# Mutational analysis of a nanobody designed against a polyketide cyclase

The target is a polyketide cyclase from Actinomycetes.

Target sequence: MWSTQHSQITDVSIPALWRTFIAVHSGELTLPGGDHFEPERELAVGTRIAMTPAGQEQVISTVTEFVPEKRYADETPFNGLILTFRHEFEPVKEGTRITHTLEITGEEVDTIGAHIGPGISSDFPAQMNELIKAARAS

Starting nanobody, numbered sequentially along the chain: QLQLVESGGGLVQAGGSMRLSCAASGTLRILFMGWHRQAPGKQRELVAKIYDEFTIYDDSVKGRFTISRDNTKNTVYLQMNSLKVEDTAVYYCAAEVWEGGIYVYWGQGTQVTVSS

Predicted complex (target, then binder):
Amino acid sequence: MWSTQHSQITDVSIPALWRTFIAVHSGELTLPGGDHFEPERELAVGTRIAMTPAGQEQVISTVTEFVPEKRYADETPFNGLILTFRHEFEPVKEGTRITHTLEITGEEVDTIGAHIGPGISSDFPAQMNELIKAARAS
Amino acid sequence: QLQLVESGGGLVQAGGSMRLSCAASGTLRILFMGWHRQAPGKQRELVAKIYDEFTIYDDSVKGRFTISRDNTKNTVYLQMNSLKVEDTAVYYCAAEVWEGGIYVYWGQGTQVTVSS
């Protein structure tokens, strides 16, 4: 397994963060620089999610964890690897701790996985900032 | 956006060689790039793809086909040697791209016909 994470503390409430996060992943909201998500049905464990840029095929993700206002995860197959993206929202004294985790498992994880992982996860801070910004404005 | 321009292809006798190329235009972060092929009545299948120093080949082409990439031109090349009639197919360039998720962009395809 190769893994990395980014965490941040914000004064935005968990209900606001969760509502905004779900609006994005349900396709109701698209954040600046973000993609449009098209879940096949209501978000739950096992729900398949597409992202549909015009004129191209998208690799389908599957929801693997769904605990309202606490944890969401999905997984994406990629060249014999599994990319798991996990999002956690925790109450802390100063507000909410948000943690975004990438885990890579599968064959050749120590070679291919470790090589691509930093590039894929490099936008986690910017993604998280856009989520917080949108949740604050809601 | 990403556009893929394929070149090469055509008719070749069994045992012969052919080189395909595919140039990507755009500014997206490309991970793997390479070829899939589709014979009549069959599903599209991976032939070869490359990311940095990592290559993946279908077992049926190992030792006969070589994929390479010129990152300065965002171009991949497929050198196909010792061609067999079974290699006859439409060859599609494909680019796997990171864009806040994984996407596959496809070229138009080029026919490769290997005659006995």
């Amino acid at each position: 397994m190769w893994s990395t994470q980014h965490s941040q503390i914000t004064d935005v409430s968990i209900p606001a963060l969760w509502r905004t996060f779900i609006a994005v992943h349900s396709g109701e909201l698209t954040l600046p620089g973000g993609d449009h998500f098209e879940p096949e049905r209501e978000l739950a464990v096992g729900t398949r999610i597409a992202m549909t840029p015009a004129g191209q095929e998208q690799v389908i993700s599957t929801v693997t964890e769904f605990v309202p206002e606490k944890r969401y995860a999905d997984e994406t197959p990629f060249n014999g690897l599994i990319l798991t993206f996990r999002h956690e929202f925790e109450p802390v004294k100063e507000g909410t701790r948000i943690t975004h985790t990438l885990e890579i498992t599968g064959e050749e994880v120590d070679t291919i996985g470790a090589h691509i992982g930093p590039g894929i996860s490099s936008d986690f801070p910017a993604q998280m900032n856009e989520l917080i910004k949108a949740a604050r404005a809601s | 956006q990403l556009q893929l321009v394929e070149s090469g292809g055509g008719l070749v006798q069994a045992g012969g060689s052919m080189r395909l190329s595919c140039a990507a235009s755009g500014t997206l972060r490309i991970l793997f790039m390479g070829w899939h092929r589709q014979a009549p009545g069959k599903q599209r299948e991976l032939v070869a793809k490359i990311y940095d120093e990592f290559t993946i080949y279908d077992d049926s082409v190992k030792g006969r086909f070589t994929i390479s990439r010129d990152n300065t031109k965002n171009t991949v090349y497929l050198q196909m040697n010792s061609l067999k009639v079974e290699d006859t197919a439409v060859y599609y360039c494909a680019a796997e791209v990171w864009e806040g998720g994984i996407y596959v962009y496809w070229g138009q395809g080029t026919q490769v016909t290997v005659s006995s």

All structures and effects on binding are computed predictions, presumably reasonable guesses but not measurements.

## Step 1. I56Y and W98M

In the starting nanobody, I56 in CDR2 rests against target N79, and W98 in CDR3 lies on target F85 and I120. Mutating both is predicted to diminish binding, so the starting design remains the current lead. Neither new side chain can be placed reliably. Losing the broad indole ring may cost hydrophobic contact, but the two mutations cannot be judged separately.

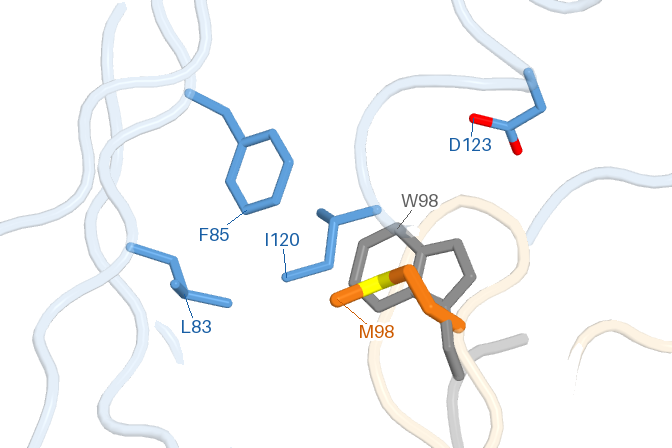
W98M, with the old side chain in gray, the new one in orange, and target L83, F85, I120 and D123 in blue. Each close-up shows one of several predicted models, with close polar atoms joined by dashes; a bond that most other predictions lack is treated as absent in the text.

## Step 2. R29Y

Binder R29, in CDR1, lies against G119 in a target helix. With tyrosine here the modelled interface improves, and R29Y is carried forward. Y29 still covers G119, while binder Y51 gains a hydrogen bond to the backbone of target H115 and binder D52 loses its bond to that histidine. Glycine leaves a helix surface exposed, which may suit a flat ring better than a flexible, charged chain.

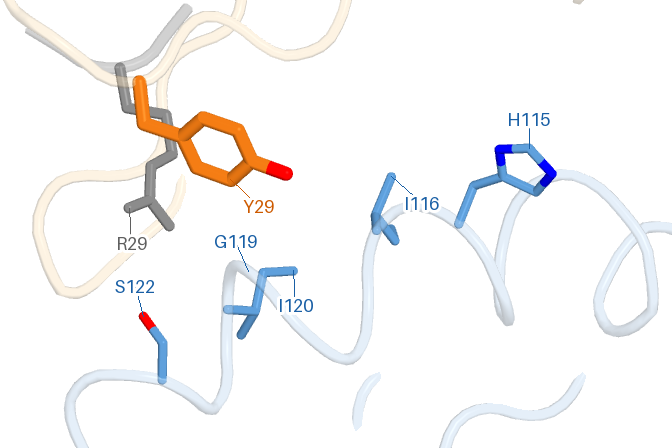
R29Y beside target H115, I116, G119 and I120.

## Step 3. D52N and W98F

Binder D52 in CDR2 now only grazes target H115, while binder W98 contacts target F85 and I120. The double mutant underperforms in silico and is dropped. The positions of the new side chains are uncertain, so contacts offer no explanation. As in step 1, a smaller residue replaces the tryptophan, although again not alone.

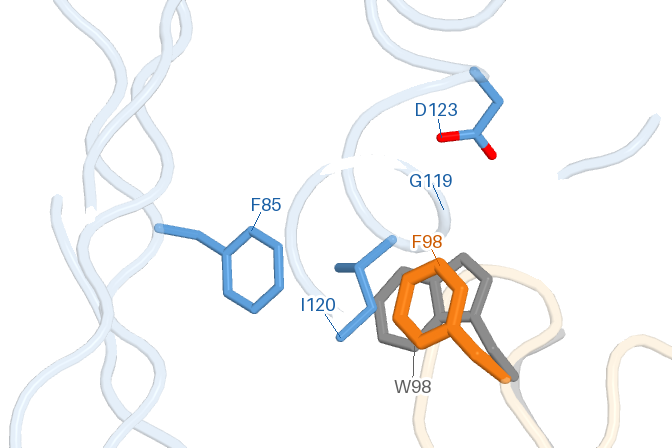
W98F with target F85, G119, I120 and D123.

## Step 4. E96Q

E96, in the binder's CDR3, sits against target F78 and hydrogen-bonds to target N79. Converting it to glutamine is predicted to diminish binding sharply, and the glutamate stays. No dependable placement emerges for Q96. Because the two residues are nearly the same size, the carboxylate itself probably matters, perhaps as a stronger acceptor for the N79 amide.

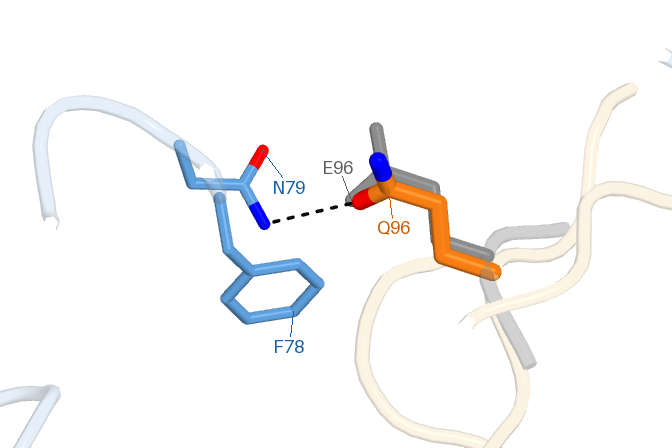
E96Q next to target F78 and N79.

## Step 5. Y103F

Binder Y103 in CDR3 hydrogen-bonds to target D35 and touches target M51, P53 and Q58. Removing its hydroxyl is predicted to boost binding, and this variant becomes the current lead. F103 keeps the contacts with M51, P53 and Q58 but gives up the hydrogen bond. That bond may not have repaid the cost of stripping water from the hydroxyl and the aspartate.

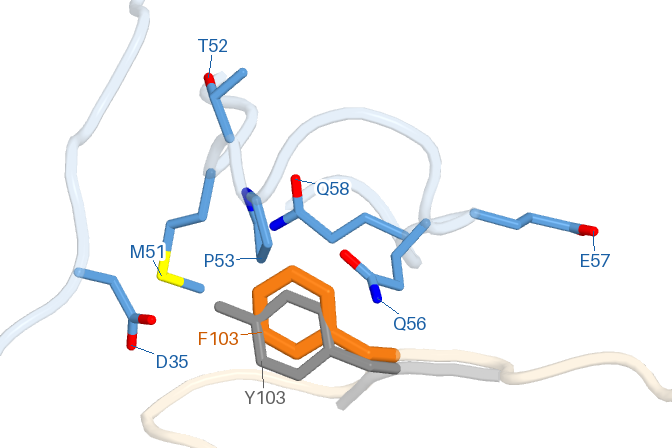
Y103F among target D35, M51, P53 and Q58.

## Step 6. E96A and E99D

Both mutations fall in CDR3, where E96 engages target F78 and N79, and E99 lies near the like charge of target D35. The modelled interface deteriorates severely, and neither is kept. The new residues cannot be located with confidence. Given step 4, loss of the E96 carboxylate is the likelier cause, though E99D may contribute.

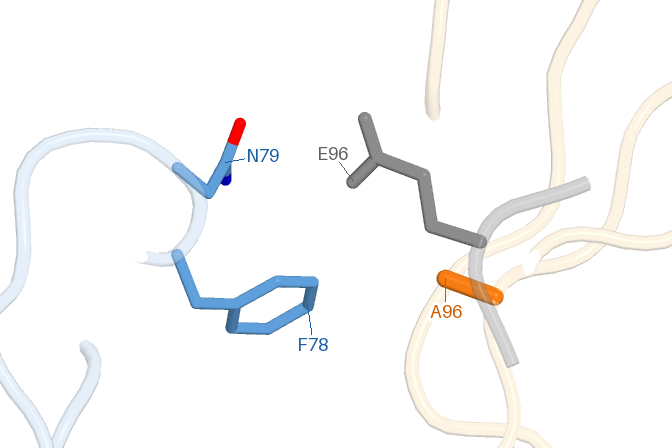
E96A with target F78 and N79.

## Step 7. G101H and F103R

In CDR3, G101 just brushes target M51, and F103 lies on target M51, P53 and Q58. This pair underperforms the current lead in silico and is set aside. H101 contacts M51 and hydrogen-bonds to target D35, whereas R103 touches only target Q56. The nanobody also shifts: its F32 leaves target I112, and its F54 trades target T111 and H115 for E108. The new contacts apparently fail to offset the lost packing.

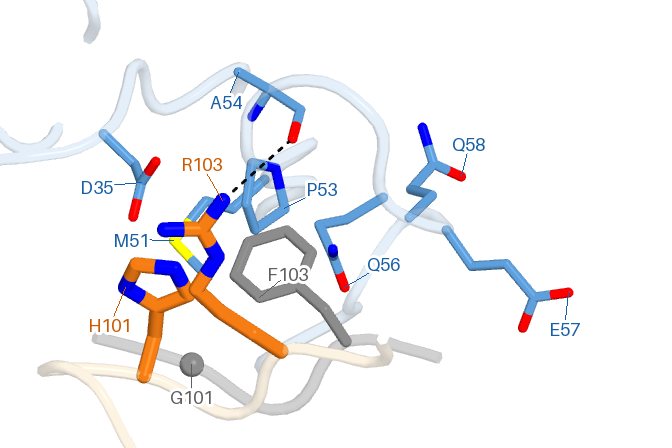
F103R and G101H near target D35, M51, P53 and Q56.

## Step 8. Y51L and F103I

Binder Y51 in CDR2 rests on target H115 and I116 and bonds to the H115 backbone, while binder F103 covers target M51, P53 and Q58. Together the mutations are predicted to boost binding, and both are carried forward. L51 keeps the packing without the hydrogen bond, I103 meets target Q56 and Q58, and binder D52 settles against H115. Nonpolar contact seems sufficient at position 51, but the gain cannot be assigned to either mutation.

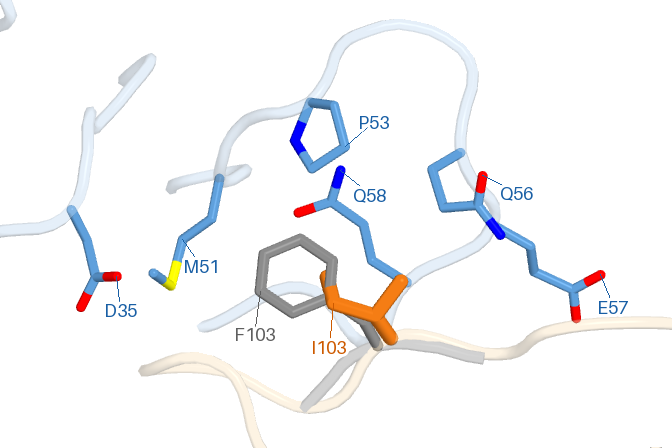
F103I with target M51, P53, Q56 and Q58.

## Step 9. K49N

K49 in the binder's CDR2 donates a hydrogen bond to target N79. The asparagine variant underperforms badly in silico, so lysine is retained. N49 still bonds to N79, but the backbone hydrogen bond between binder I102 and target V59 disappears, as does the contact of binder D52 with target H115. Lysine's reach or charge may let it engage N79 without disturbing the rest of the interface.

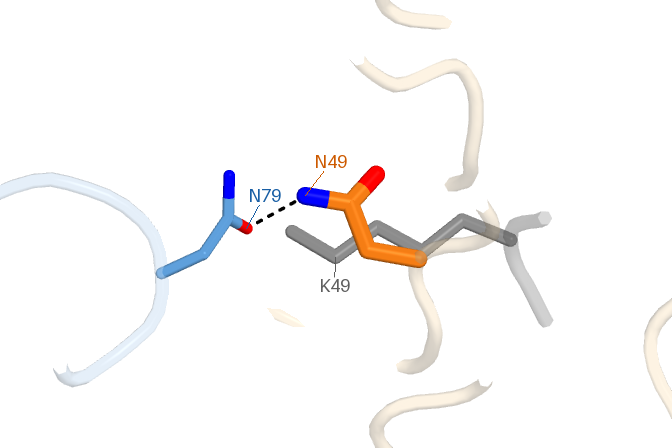
K49N beside target N79.

## Step 10. I103K

Binder I103 contacts target Q56 and Q58. Lysine in its place is predicted to diminish binding greatly, leaving the current lead unchanged. K103 forms a salt bridge with target D35 and touches target P53 and Q56, yet binder F32 loses target I112, and binder F54 loses target T111 and H115. The same losses accompany arginine in step 7, suggesting that a long cation here is accommodated at the expense of packing on the helix.

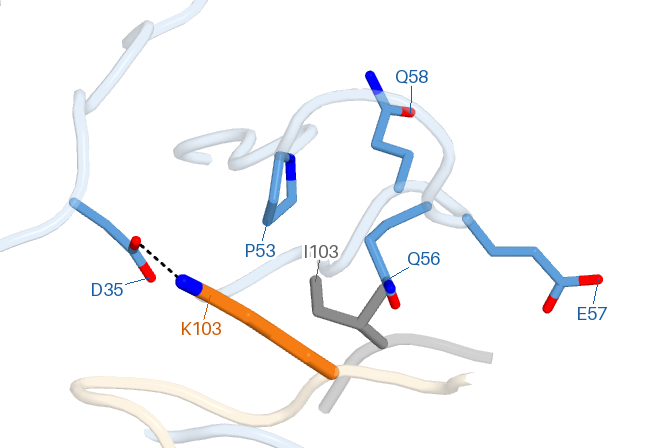
I103K among target D35, P53, Q56 and Q58.

## Step 11. I103F and V104I

Binder I103 touches target Q56 and Q58, and its CDR3 neighbor V104 lies against target E57, using its backbone to bond with Q56 and E57. The modelled interface improves, and both mutations enter the current lead. F103 adds contact with target M51, while I104 keeps the backbone pairing with E57 and reaches Q58, though the Q56 bond is lost. Broader packing plausibly explains the gain, to which either residue may contribute.

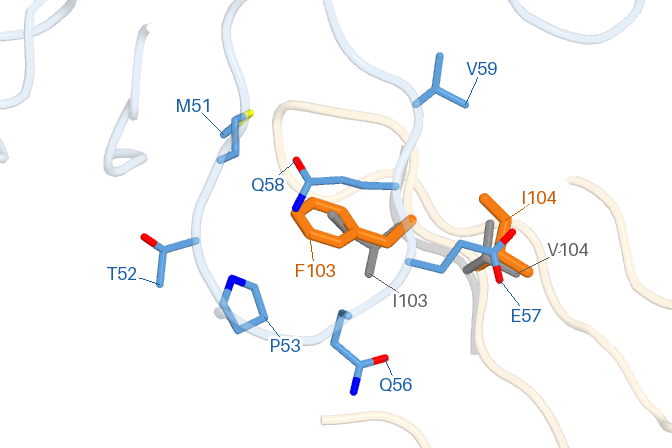
I103F and V104I along target M51, Q56, E57 and Q58.

## Step 12. F103A and I104L

Binder F103 spans target M51, Q56 and Q58, and binder I104 lies along target E57 and Q58. Replacing both is predicted to diminish binding steeply, and the pair is discarded. A103 touches only target P53, and L104 contacts E57 without the backbone pairing. Hydrogen bonds from binder I102 to target V59 and from framework W106 to E57 also vanish. Bulk at 103 and β-branching at 104 may help hold CDR3 against this target loop.

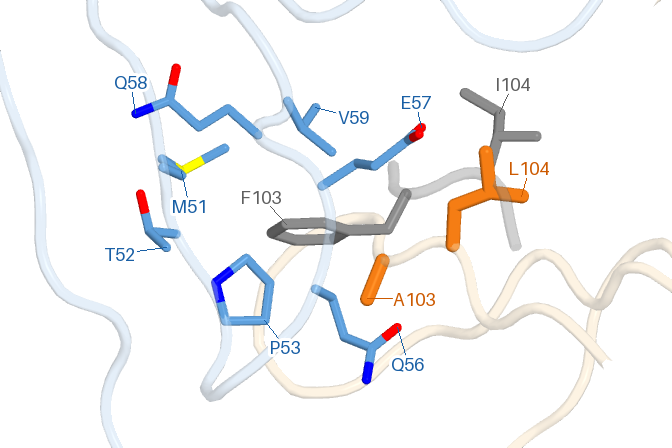
F103A and I104L with target M51, P53, E57, Q58 and V59.

## Step 13. W98F and I102L

Binder W98 covers target F85 and I120, while I102 in CDR3 contacts target V59 and F78 and pairs with the V59 backbone. The modelled interface deteriorates markedly, so the current lead stands. Both new residues preserve these contacts, and L102 adds target T76. Elsewhere, binder E99 approaches the like-charged target D35, and binder I104 loses target Q58. These modest changes do not clearly account for so large an effect.

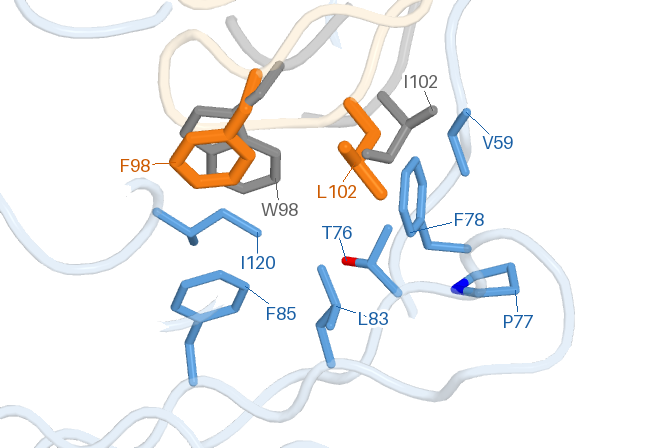
I102L and W98F among target V59, T76, F78, F85 and I120.

## Step 14. F32I and E96D

F32 in CDR1 touches target F78, N79 and I112, and binder E96 shares the first two partners. In silico, the double mutant underperforms by a wide margin and is not kept. I32 no longer reaches N79, and binder F54 loses I112, although D96 retains the glutamate's contacts. Smaller side chains may fit less snugly around F78 and N79, but their separate effects are unresolved.

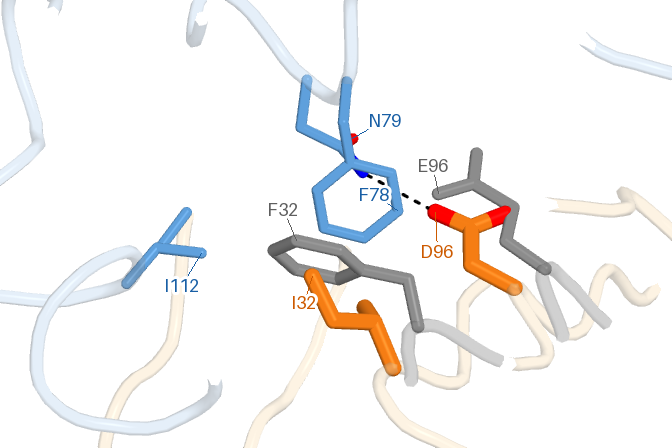
F32I and E96D around target F78, N79 and I112.

## Step 15. D52N

In the current lead, binder D52 both touches and hydrogen-bonds to target H115. Asparagine leaves predicted binding essentially unchanged, and the aspartate stays. N52 keeps the contact without the bond, while binder L51 gains target I116 and binder F54 loses H115. The bond therefore seems dispensable, which points toward W98F as the liability in step 3, albeit in a different background.

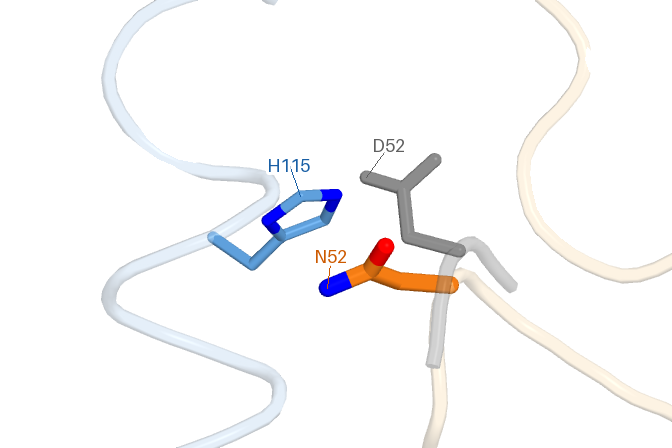
D52N beside target H115.

## Final design and predicted preferences of the target

The best design comes from step 11 and carries R29Y, Y51L, Y103F and V104I. It far outperforms the starting nanobody in silico, and its interface is predicted with confidence.

Final sequence: QLQLVESGGGLVQAGGSMRLSCAASGTLYILFMGWHRQAPGKQRELVAKILDEFTIYDDSVKGRFTISRDNTKNTVYLQMNSLKVEDTAVYYCAAEVWEGGIFIYWGQGTQVTVSS

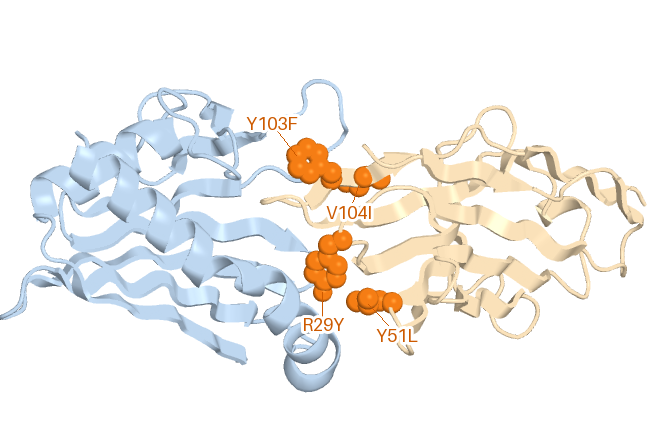
The final complex, with the target in pale blue, the binder in pale orange, and side chains that differ from the start as orange spheres.

Around target F78 and N79, the predictions favor the long, charged binder residues K49 and E96, flanked by nonpolar L31 and F32. Along the target helix from T111 to I120, they favor tyrosine over arginine at binder position 29, accept leucine at 51, and tolerate an acid or an amide at 52. Binder F54 and W98 also cover this helix. Every variant lacking W98 fares worse, although none changes it alone.

Against the target loop from Q56 to V59, the favored designs pair backbones through binder positions 102 and 104, both isoleucine in the best design, with a sizeable nonpolar residue such as phenylalanine between them. The predictions argue against neutralizing K49 or E96, against shrinking the CDR3 aromatics to small residues, and against placing a cation at 103, even one that forms a salt bridge with target D35.